# A minibinder against Clostridium acylphosphatase

Our target is an acylphosphatase from Clostridium, a small enzyme that hydrolyses acyl phosphates.

Target sequence: MVRKSLIIKGKVQGVGFRFFNKLSCNGLMLTGFAKNLDNGDVLVEVQGNLSDIDKLINILYKGNGFCKTSSIKITDIPLNHNEKNFNMY

We begin with a minibinder of 90 residues: SYEEKMEELKELAEVFKERAKEFIEIFKEKGRSKELMEESLKEFLAENIEGAAKFLGISEDEVYNKIMEVSKDNPEVHNLVEKLWKEIKQ

The predicted pose of the binder on its target:
């Protein structure tokens, strides 16, 4: 079990991107959150199995038809113990 | 133009169909409950229909009808979208 910070650049705000992350994480058994940043990026913190996080990243590059991910900066971060949900902020 | 809007609508509906198909498979493979899948996909459907309608300047019903049209070749997606949209409209 690992936790990653994803800084996602592209056309990712105002295009249903946070709901897309929530759907993906609910399916993949990943916990965390998605948050719009002031600079137009989206911050996603995500926790679970590494293979499932890799699958999420692939899904994010595919998009929902509106969003377009240009790049993702990935950073390892400490676990948040007892986290049970994926939230949108 | 109208023709450009309709082509964009078709593309968005096809992408939605492909994502829905993929998510149904993911929820099944991970052993997720049908209830969690349906609630998650309902939120996604509602947001996508609203977003596409606003983006293209057309009604939500027009977006829904296109999704139903393109999903005819996938009964699982087709029937699920019909069920979920009925629940959203309540």
């Amino acid at each position: 079990m690992v936790r990653k910070s994803l800084i996602i650049k592209g056309k990712v705000q105002g295009v249903g991107f946070r709901f897309f992350n929530k759907l993906s994480c609910n399916g993949l058994m990943l916990t965390g959150f998605a948050k719009n940043l002031d600079n137009g990026d989206v911050l996603v913190e995500v926790q679970g199995n590494l293979s499932d996080i890799d699958k999420l990243i692939n899904i994010l590059y595919k998009g929902n038809g509106f969003c377009k991910t240009s790049s993702i900066k990935i950073t390892d971060i400490p676990l948040n113990h007892n986290e049970k949900n994926f939230n949108m902020y | 133009s109208y023709e450009e809007k309709m082509e964009e609508l078709k593309e968005l509906a096809e992408v939605f169909k492909e994502r829905a198909k993929e998510f149904i498979e993911i929820f099944k493979e991970k052993g997720r409950s049908k209830e969690l899948m349906e609630e998650s996909l309902k939120e996604f459907l509602a947001e996508n229909i609203e977003g596409a309608a606003k983006f293209l300047g057309i009604s939500e019903d027009e977006v829904y009808n296109k999704i139903m049209e393109v999903s005819k070749d996938n009964p699982e997606v087709h029937n699920l979208v019909e069920k979920l949209w009925k629940e959203i409209k309540q």

The site on the target is a helical surface that includes Phe19, Phe20, Leu23, Asn26 and Gly27, flanked by loops, one of which carries Asn64 and Phe66. The binder meets it mainly with its first two helices. Every structure here is computed, as is every verdict on whether binding rises, falls or holds; nothing is measured. Each variant is built on the best design so far, the incumbent, and compared with it.

## F27L

Against the starting design, the F27L variant is predicted to bind far more weakly. The binder's Phe27, on helix 1, lies across the target's Leu23, Asn26 and Gly27. Glycine leaves an open patch that a flat ring can cover, and leucine may be a poor substitute. The variant has no reliable modelled position on the target, so this remains an inference.

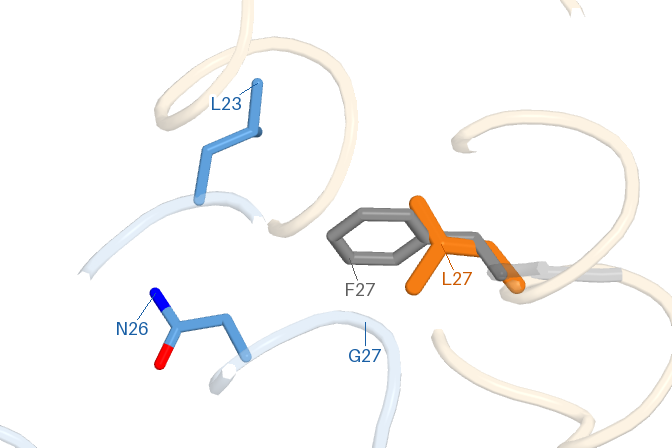
F27L beside the target's Leu23, Asn26 and Gly27, with the old side chain gray, the new one orange and target residues blue. In every panel, a dashed line is a polar contact in that particular model; a bond that most other predictions lack is treated as absent in the text.

## F23Y

Predicted affinity after F23Y is sharply reduced. The binder's Phe23, also on helix 1, nestles among the target's Phe20, Leu23, Ser24 and Ile59. Tyrosine adds a hydrogen bond to Ser24 but loses Ile59, which suggests that a hydroxyl fits badly in this largely nonpolar spot.

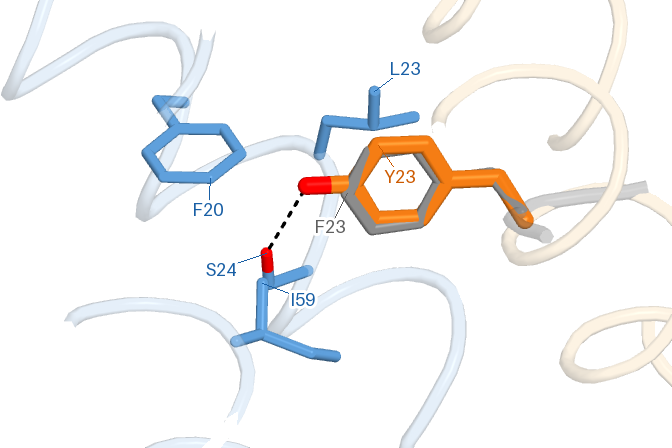
F23Y with the target's Phe20, Leu23, Ser24 and Ile59.

## E29V

If the binder takes on E29V, its predicted engagement is roughly preserved. Glu29, on helix 1, forms a salt bridge with the target's Lys55, while valine makes no lasting contact. The bridge appears dispensable, but removing it brings no gain, and the incumbent stays.

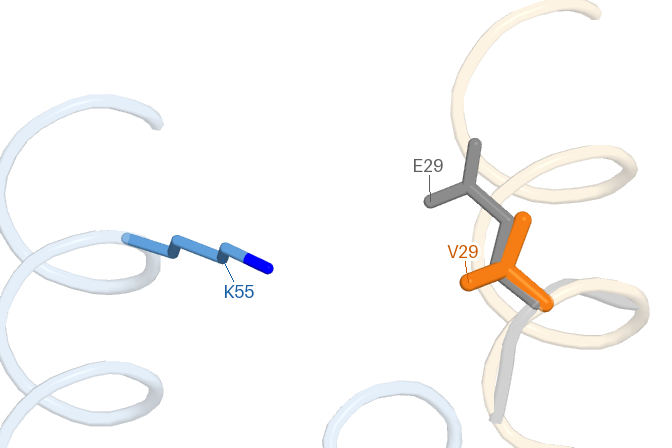
E29V with the target's Lys55.

## N48Q

For N48Q, predicted binding moves upward. Asn48, on the binder's helix 2, rests against the target's Phe66. Glutamine keeps that contact and, being one carbon longer, apparently brings its amide within reach of the target's Asn64, hydrogen bonding to both backbone and side chain. The binder's Phe55 also gains contact with Phe66. This variant becomes the incumbent.

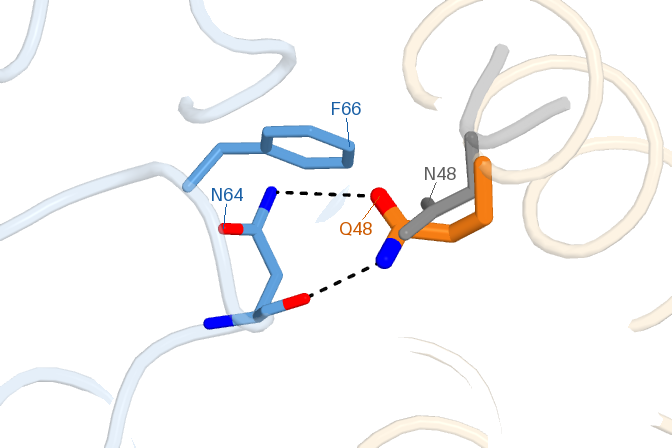
N48Q with the target's Asn64 and Phe66.

## R32K

Next to the incumbent, the R32K variant is predicted to bind worse. Arg32, in the loop between the two helices, hydrogen bonds to the backbone of the target's Asn26 and leans on Gly27 and Met29. Lysine keeps only the hydrogen bond, and the binder's Phe23 and Phe27 lose contacts too, although its Glu29 pairs with the target's Lys55. Positive charge alone seems insufficient.

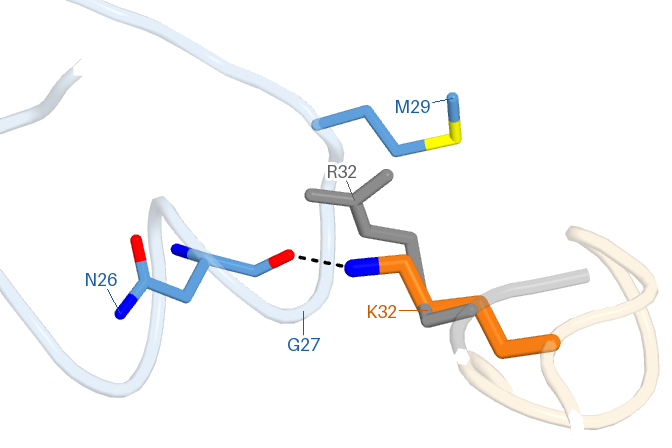
R32K with the target's Asn26, Gly27 and Met29.

## L41W

Set against the incumbent, L41W proves inferior in computed binding. Leu41, on the binder's helix 2, touches the target's Leu23, and so does tryptophan, while the binder's Glu43 gains contact with the target's Phe19. The bulky ring may be hard to accommodate, but the contacts do not explain the decline.

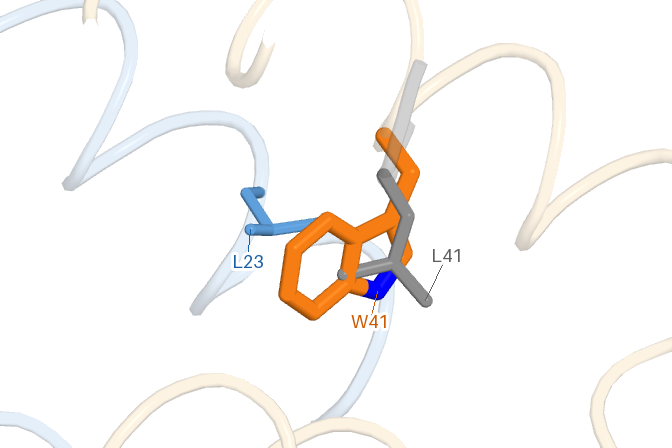
L41W with the target's Leu23.

## E43G

The E43G variant and the incumbent are predicted to bind about the same. Glu43, on helix 2, forms a salt bridge with the target's Lys22; glycine gives that up and merely grazes the target's Phe19. This charge pair also seems to add little, perhaps because water competes for it. We keep the incumbent.

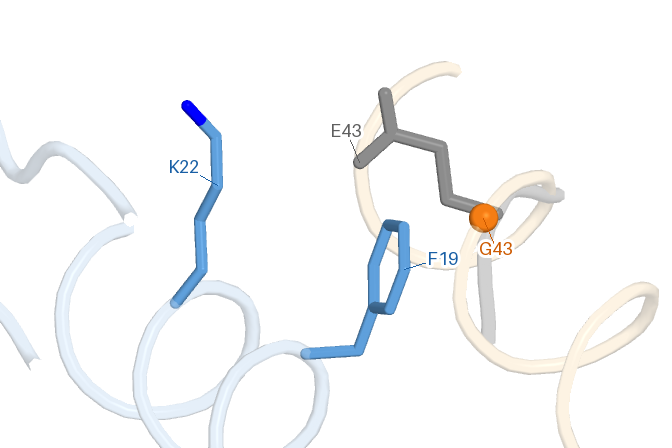
E43G with the target's Phe19 and Lys22.

## F27W

Computed affinity after F27W falls steeply. Tryptophan still covers the target's Asn26 and Gly27, but loses the contact phenylalanine makes with Leu23. The binder's Arg19, Arg32 and Leu36 each give up a contact as well. With leucine also faring badly, the likely requirement is phenylalanine's particular size and shape.

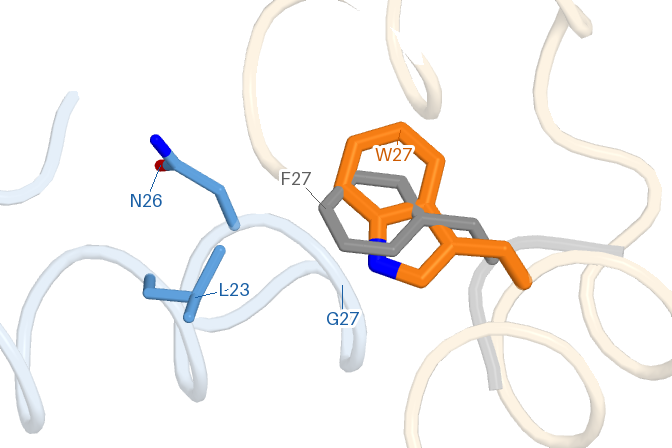
F27W with the target's Leu23, Asn26 and Gly27.

## E7K/L41Q

With E7K/L41Q, the binder's engagement is expected to be enhanced. Position 7, on helix 1, has no steady contact with the target as either glutamate or lysine. On helix 2, Gln41 only brushes the target's Leu23, which leucine met more fully, and the binder's Glu43 picks up the target's Phe19. The contacts offer no clear explanation, and neither substitution can take the credit alone. Both go into the new incumbent.

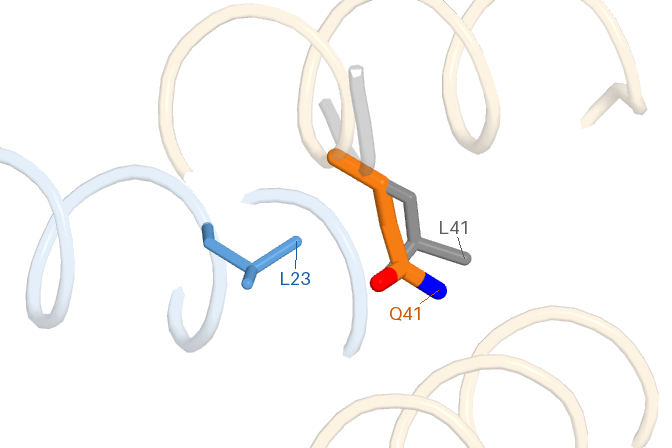
L41Q with the target's Leu23.

## E47D

For E47D, predicted binding shows no real movement. Glu47, on the binder's helix 2, lies against the target's Gly16 and Phe19. The shorter aspartate stays on Phe19 and hydrogen bonds to the backbone of Gly16. That looks like an even trade, and glutamate stays.

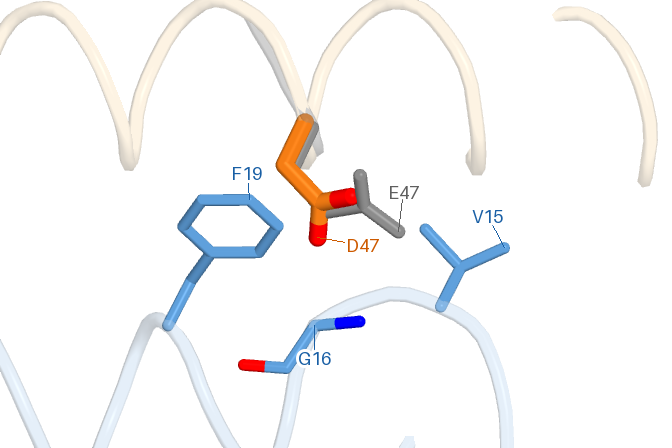
E47D with the target's Val15, Gly16 and Phe19.

## R32Q

Compared with the incumbent, the R32Q variant is predicted to bind less well. Glutamine retains the hydrogen bond to the target's Asn26 backbone and the contact with Met29, but loses Gly27, as lysine does. Arginine's long reach and flat guanidinium group may be what cover that glycine.

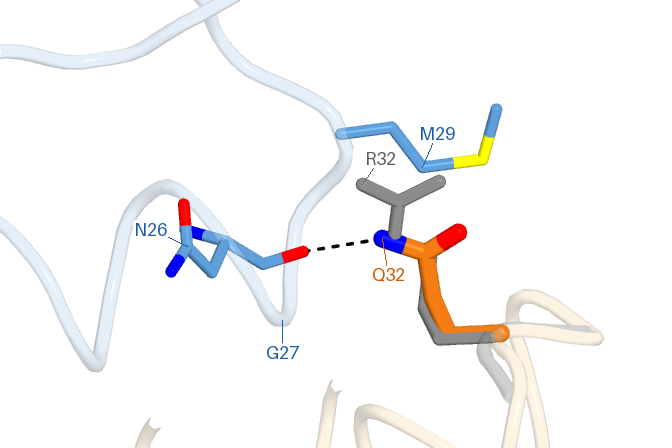
R32Q with the target's Asn26, Gly27 and Met29.

## F23Y in the E7K/L41Q/N48Q background

On this incumbent, F23Y is found inferior in computed binding, though less severely than before. Tyrosine again gains the hydrogen bond to the target's Ser24 and loses Ile59, and the binder's Glu43 slips off the target's Phe19. In both backgrounds, the polar bond apparently fails to make up for the nonpolar fit.

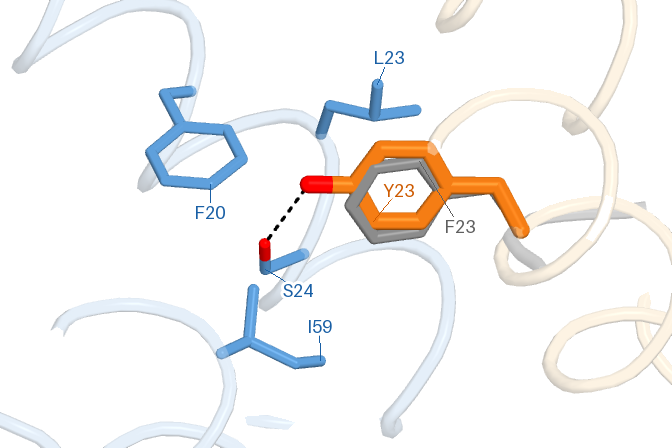
F23Y with the target's Phe20, Leu23, Ser24 and Ile59.

## S40M/F44L

The S40M/F44L variant is predicted to bind more weakly than the incumbent. Both positions lie on helix 2. Ser40 touches the target's Leu23 and hydrogen bonds to Asn26; methionine spreads over Phe19, Lys22, Leu23 and Asn26 but loses the bond. Leu44 meets the target's Phe19, Phe20 and Leu23, without phenylalanine's reach to Asn64.

Elsewhere, the binder's Phe16 gains contact with the target's Phe66, while its Val15 and Phe23 lose contacts and its Glu43 loses the salt bridge. We cannot divide the blame between the substitutions.

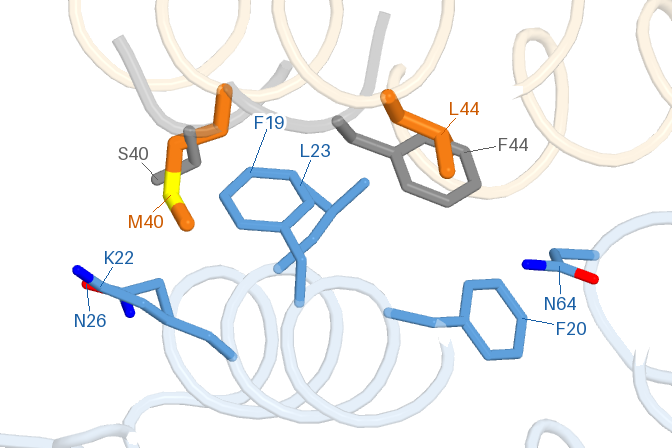
S40M/F44L with the target's Phe19, Phe20, Lys22, Leu23, Asn26 and Asn64.

## R32K in the E7K/L41Q/N48Q background

Predicted affinity after R32K is greatly reduced here. Lysine holds the target's Asn26 backbone and, this time, Met29, but still misses Gly27. Once more the binder's Phe23 loses the target's Ile59, and its Phe27 loses Leu23 and Asn26. The repetition suggests that arginine helps keep those rings seated.

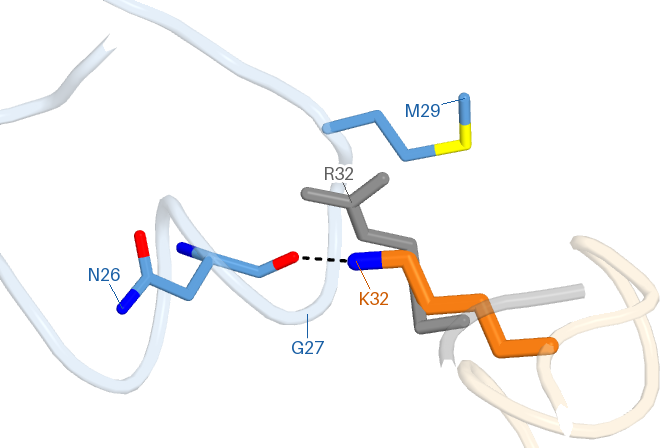
R32K with the target's Asn26, Gly27 and Met29.

## F27T

If the binder takes on F27T, its engagement is expected to be badly impaired. Small, polar threonine keeps none of phenylalanine's steady contacts with the target's Leu23, Asn26 and Gly27. The binder's Met37 now touches Gly27, but seemingly cannot stand in for the ring.

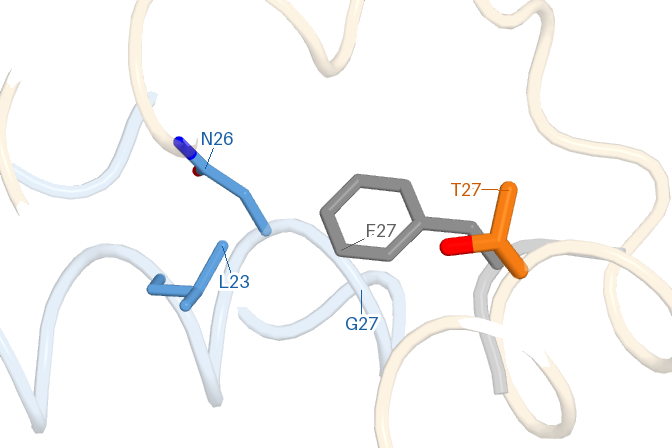
F27T with the target's Leu23, Asn26 and Gly27.

## S40K

For S40K, predicted binding heads far downward. Serine fits beside the target's Leu23 and bonds to Asn26, whereas the lysine variant cannot be placed on the target with confidence. A long, positive side chain might crowd this space or repel the target's Lys22, but without a dependable structure that is conjecture.

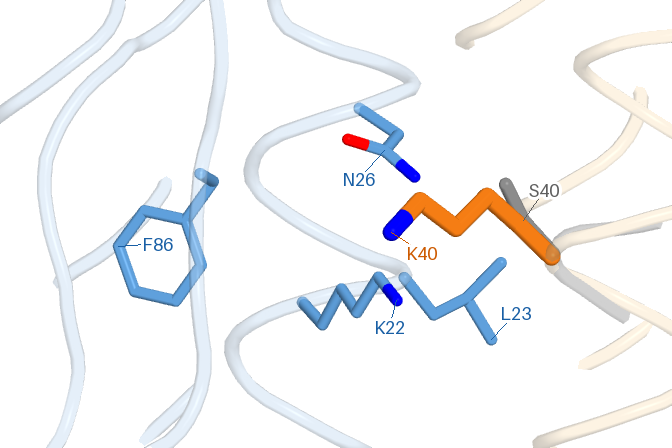
S40K laid onto the earlier design's pose, with the target's Lys22, Leu23, Asn26 and Phe86.

## G51V

Next to the incumbent, the G51V variant is predicted to bind better. Gly51, on the binder's helix 2, scarcely reaches the target's Phe66. Valine sits against both Phe66 and the target's Val15, plausibly filling a nonpolar gap, although the binder's Gln48 loses its own contact with Phe66. We carry G51V forward.

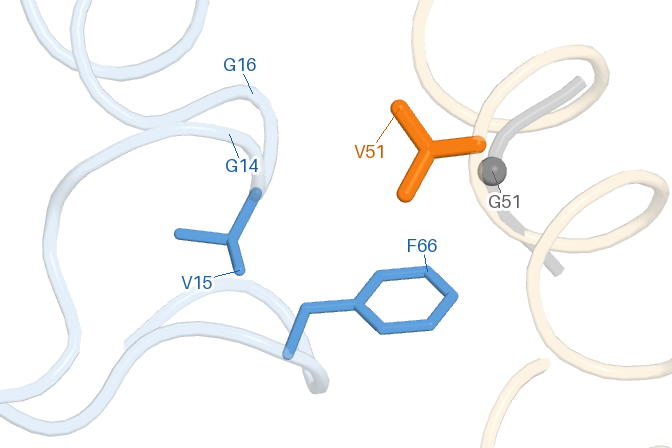
G51V with the target's Gly14, Val15, Gly16 and Phe66.

## E47H

Set against the new incumbent, E47H is about equal in computed binding. Histidine keeps glutamate's contact with the target's Phe19 but leaves Gly16. The binder's Arg19 gains a hydrogen bond to the target's Lys62 backbone, while its Ser40 loses the target's Leu23. Position 47 seems not to need a negative charge, and the incumbent stands.

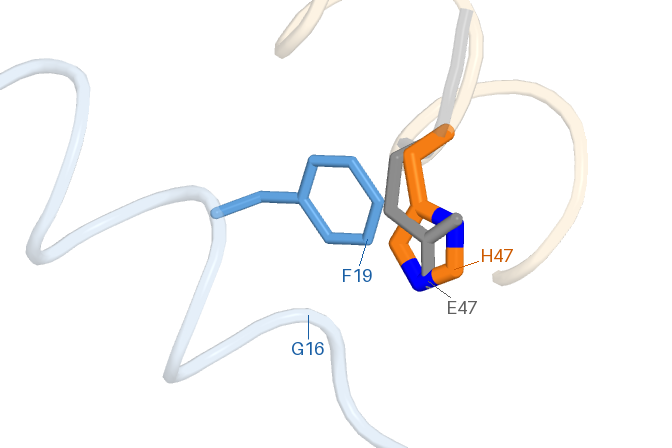
E47H with the target's Gly16 and Phe19.

## Q48H

The Q48H variant is predicted to bind more weakly than the incumbent. Histidine touches the target's Phe66, as the original asparagine does, but gives up glutamine's hydrogen bonds to Asn64. The binder's Glu43 and Phe44 also lose contacts. This supports the idea that position 48 benefits from an amide long enough to reach Asn64.

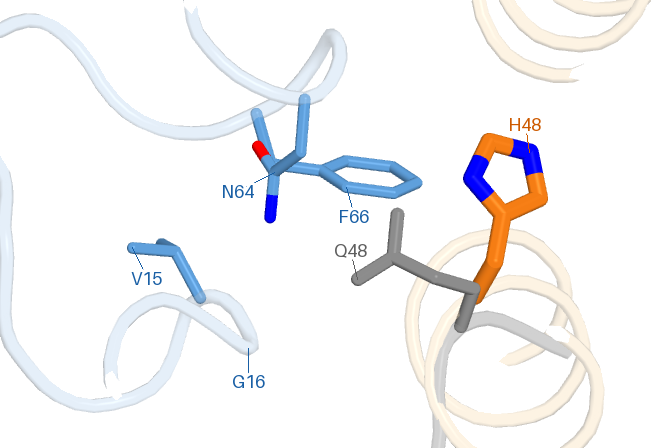
Q48H with the target's Val15, Gly16, Asn64 and Phe66.

## What this target wants from a binder

The best design carries E7K/L41Q/N48Q/G51V. It is predicted to bind far better than the start, with a confidently modelled interface.

Final sequence: SYEEKMKELKELAEVFKERAKEFIEIFKEKGRSKELMEESQKEFLAEQIEVAAKFLGISEDEVYNKIMEVSKDNPEVHNLVEKLWKEIKQ

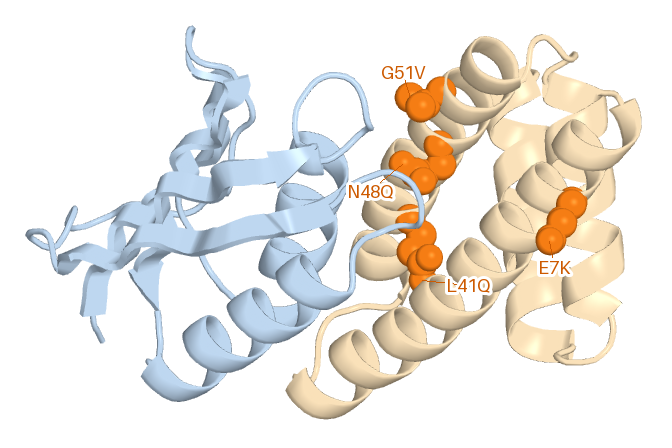
The whole final complex, with the target pale blue, the binder pale orange and the side chains that differ from the start as orange spheres.

The predictions favor phenylalanine at binder positions 23 and 27, covering the target's surface around Leu23 and Gly27, with arginine at 32 alongside. On helix 2, they favor glutamine at 48 to hydrogen bond with the target's Asn64, and valine at 51 to meet its Val15 and Phe66. The binder's small, polar Ser40 and aromatic Phe44 look worth keeping, though Phe44 is never changed alone. Its Lys7 and Gln41 are supported only as a pair.

The salt bridges from binder positions 29 and 43 appear optional, and position 47 tolerates aspartate or histidine. The predictions argue against tyrosine at 23, smaller or larger side chains at 27, lysine or glutamine at 32, lysine at 40, tryptophan at 41 and histidine at 48. Above all, they favor a close nonpolar fit, with hydrogen bonds added where they leave that fit intact.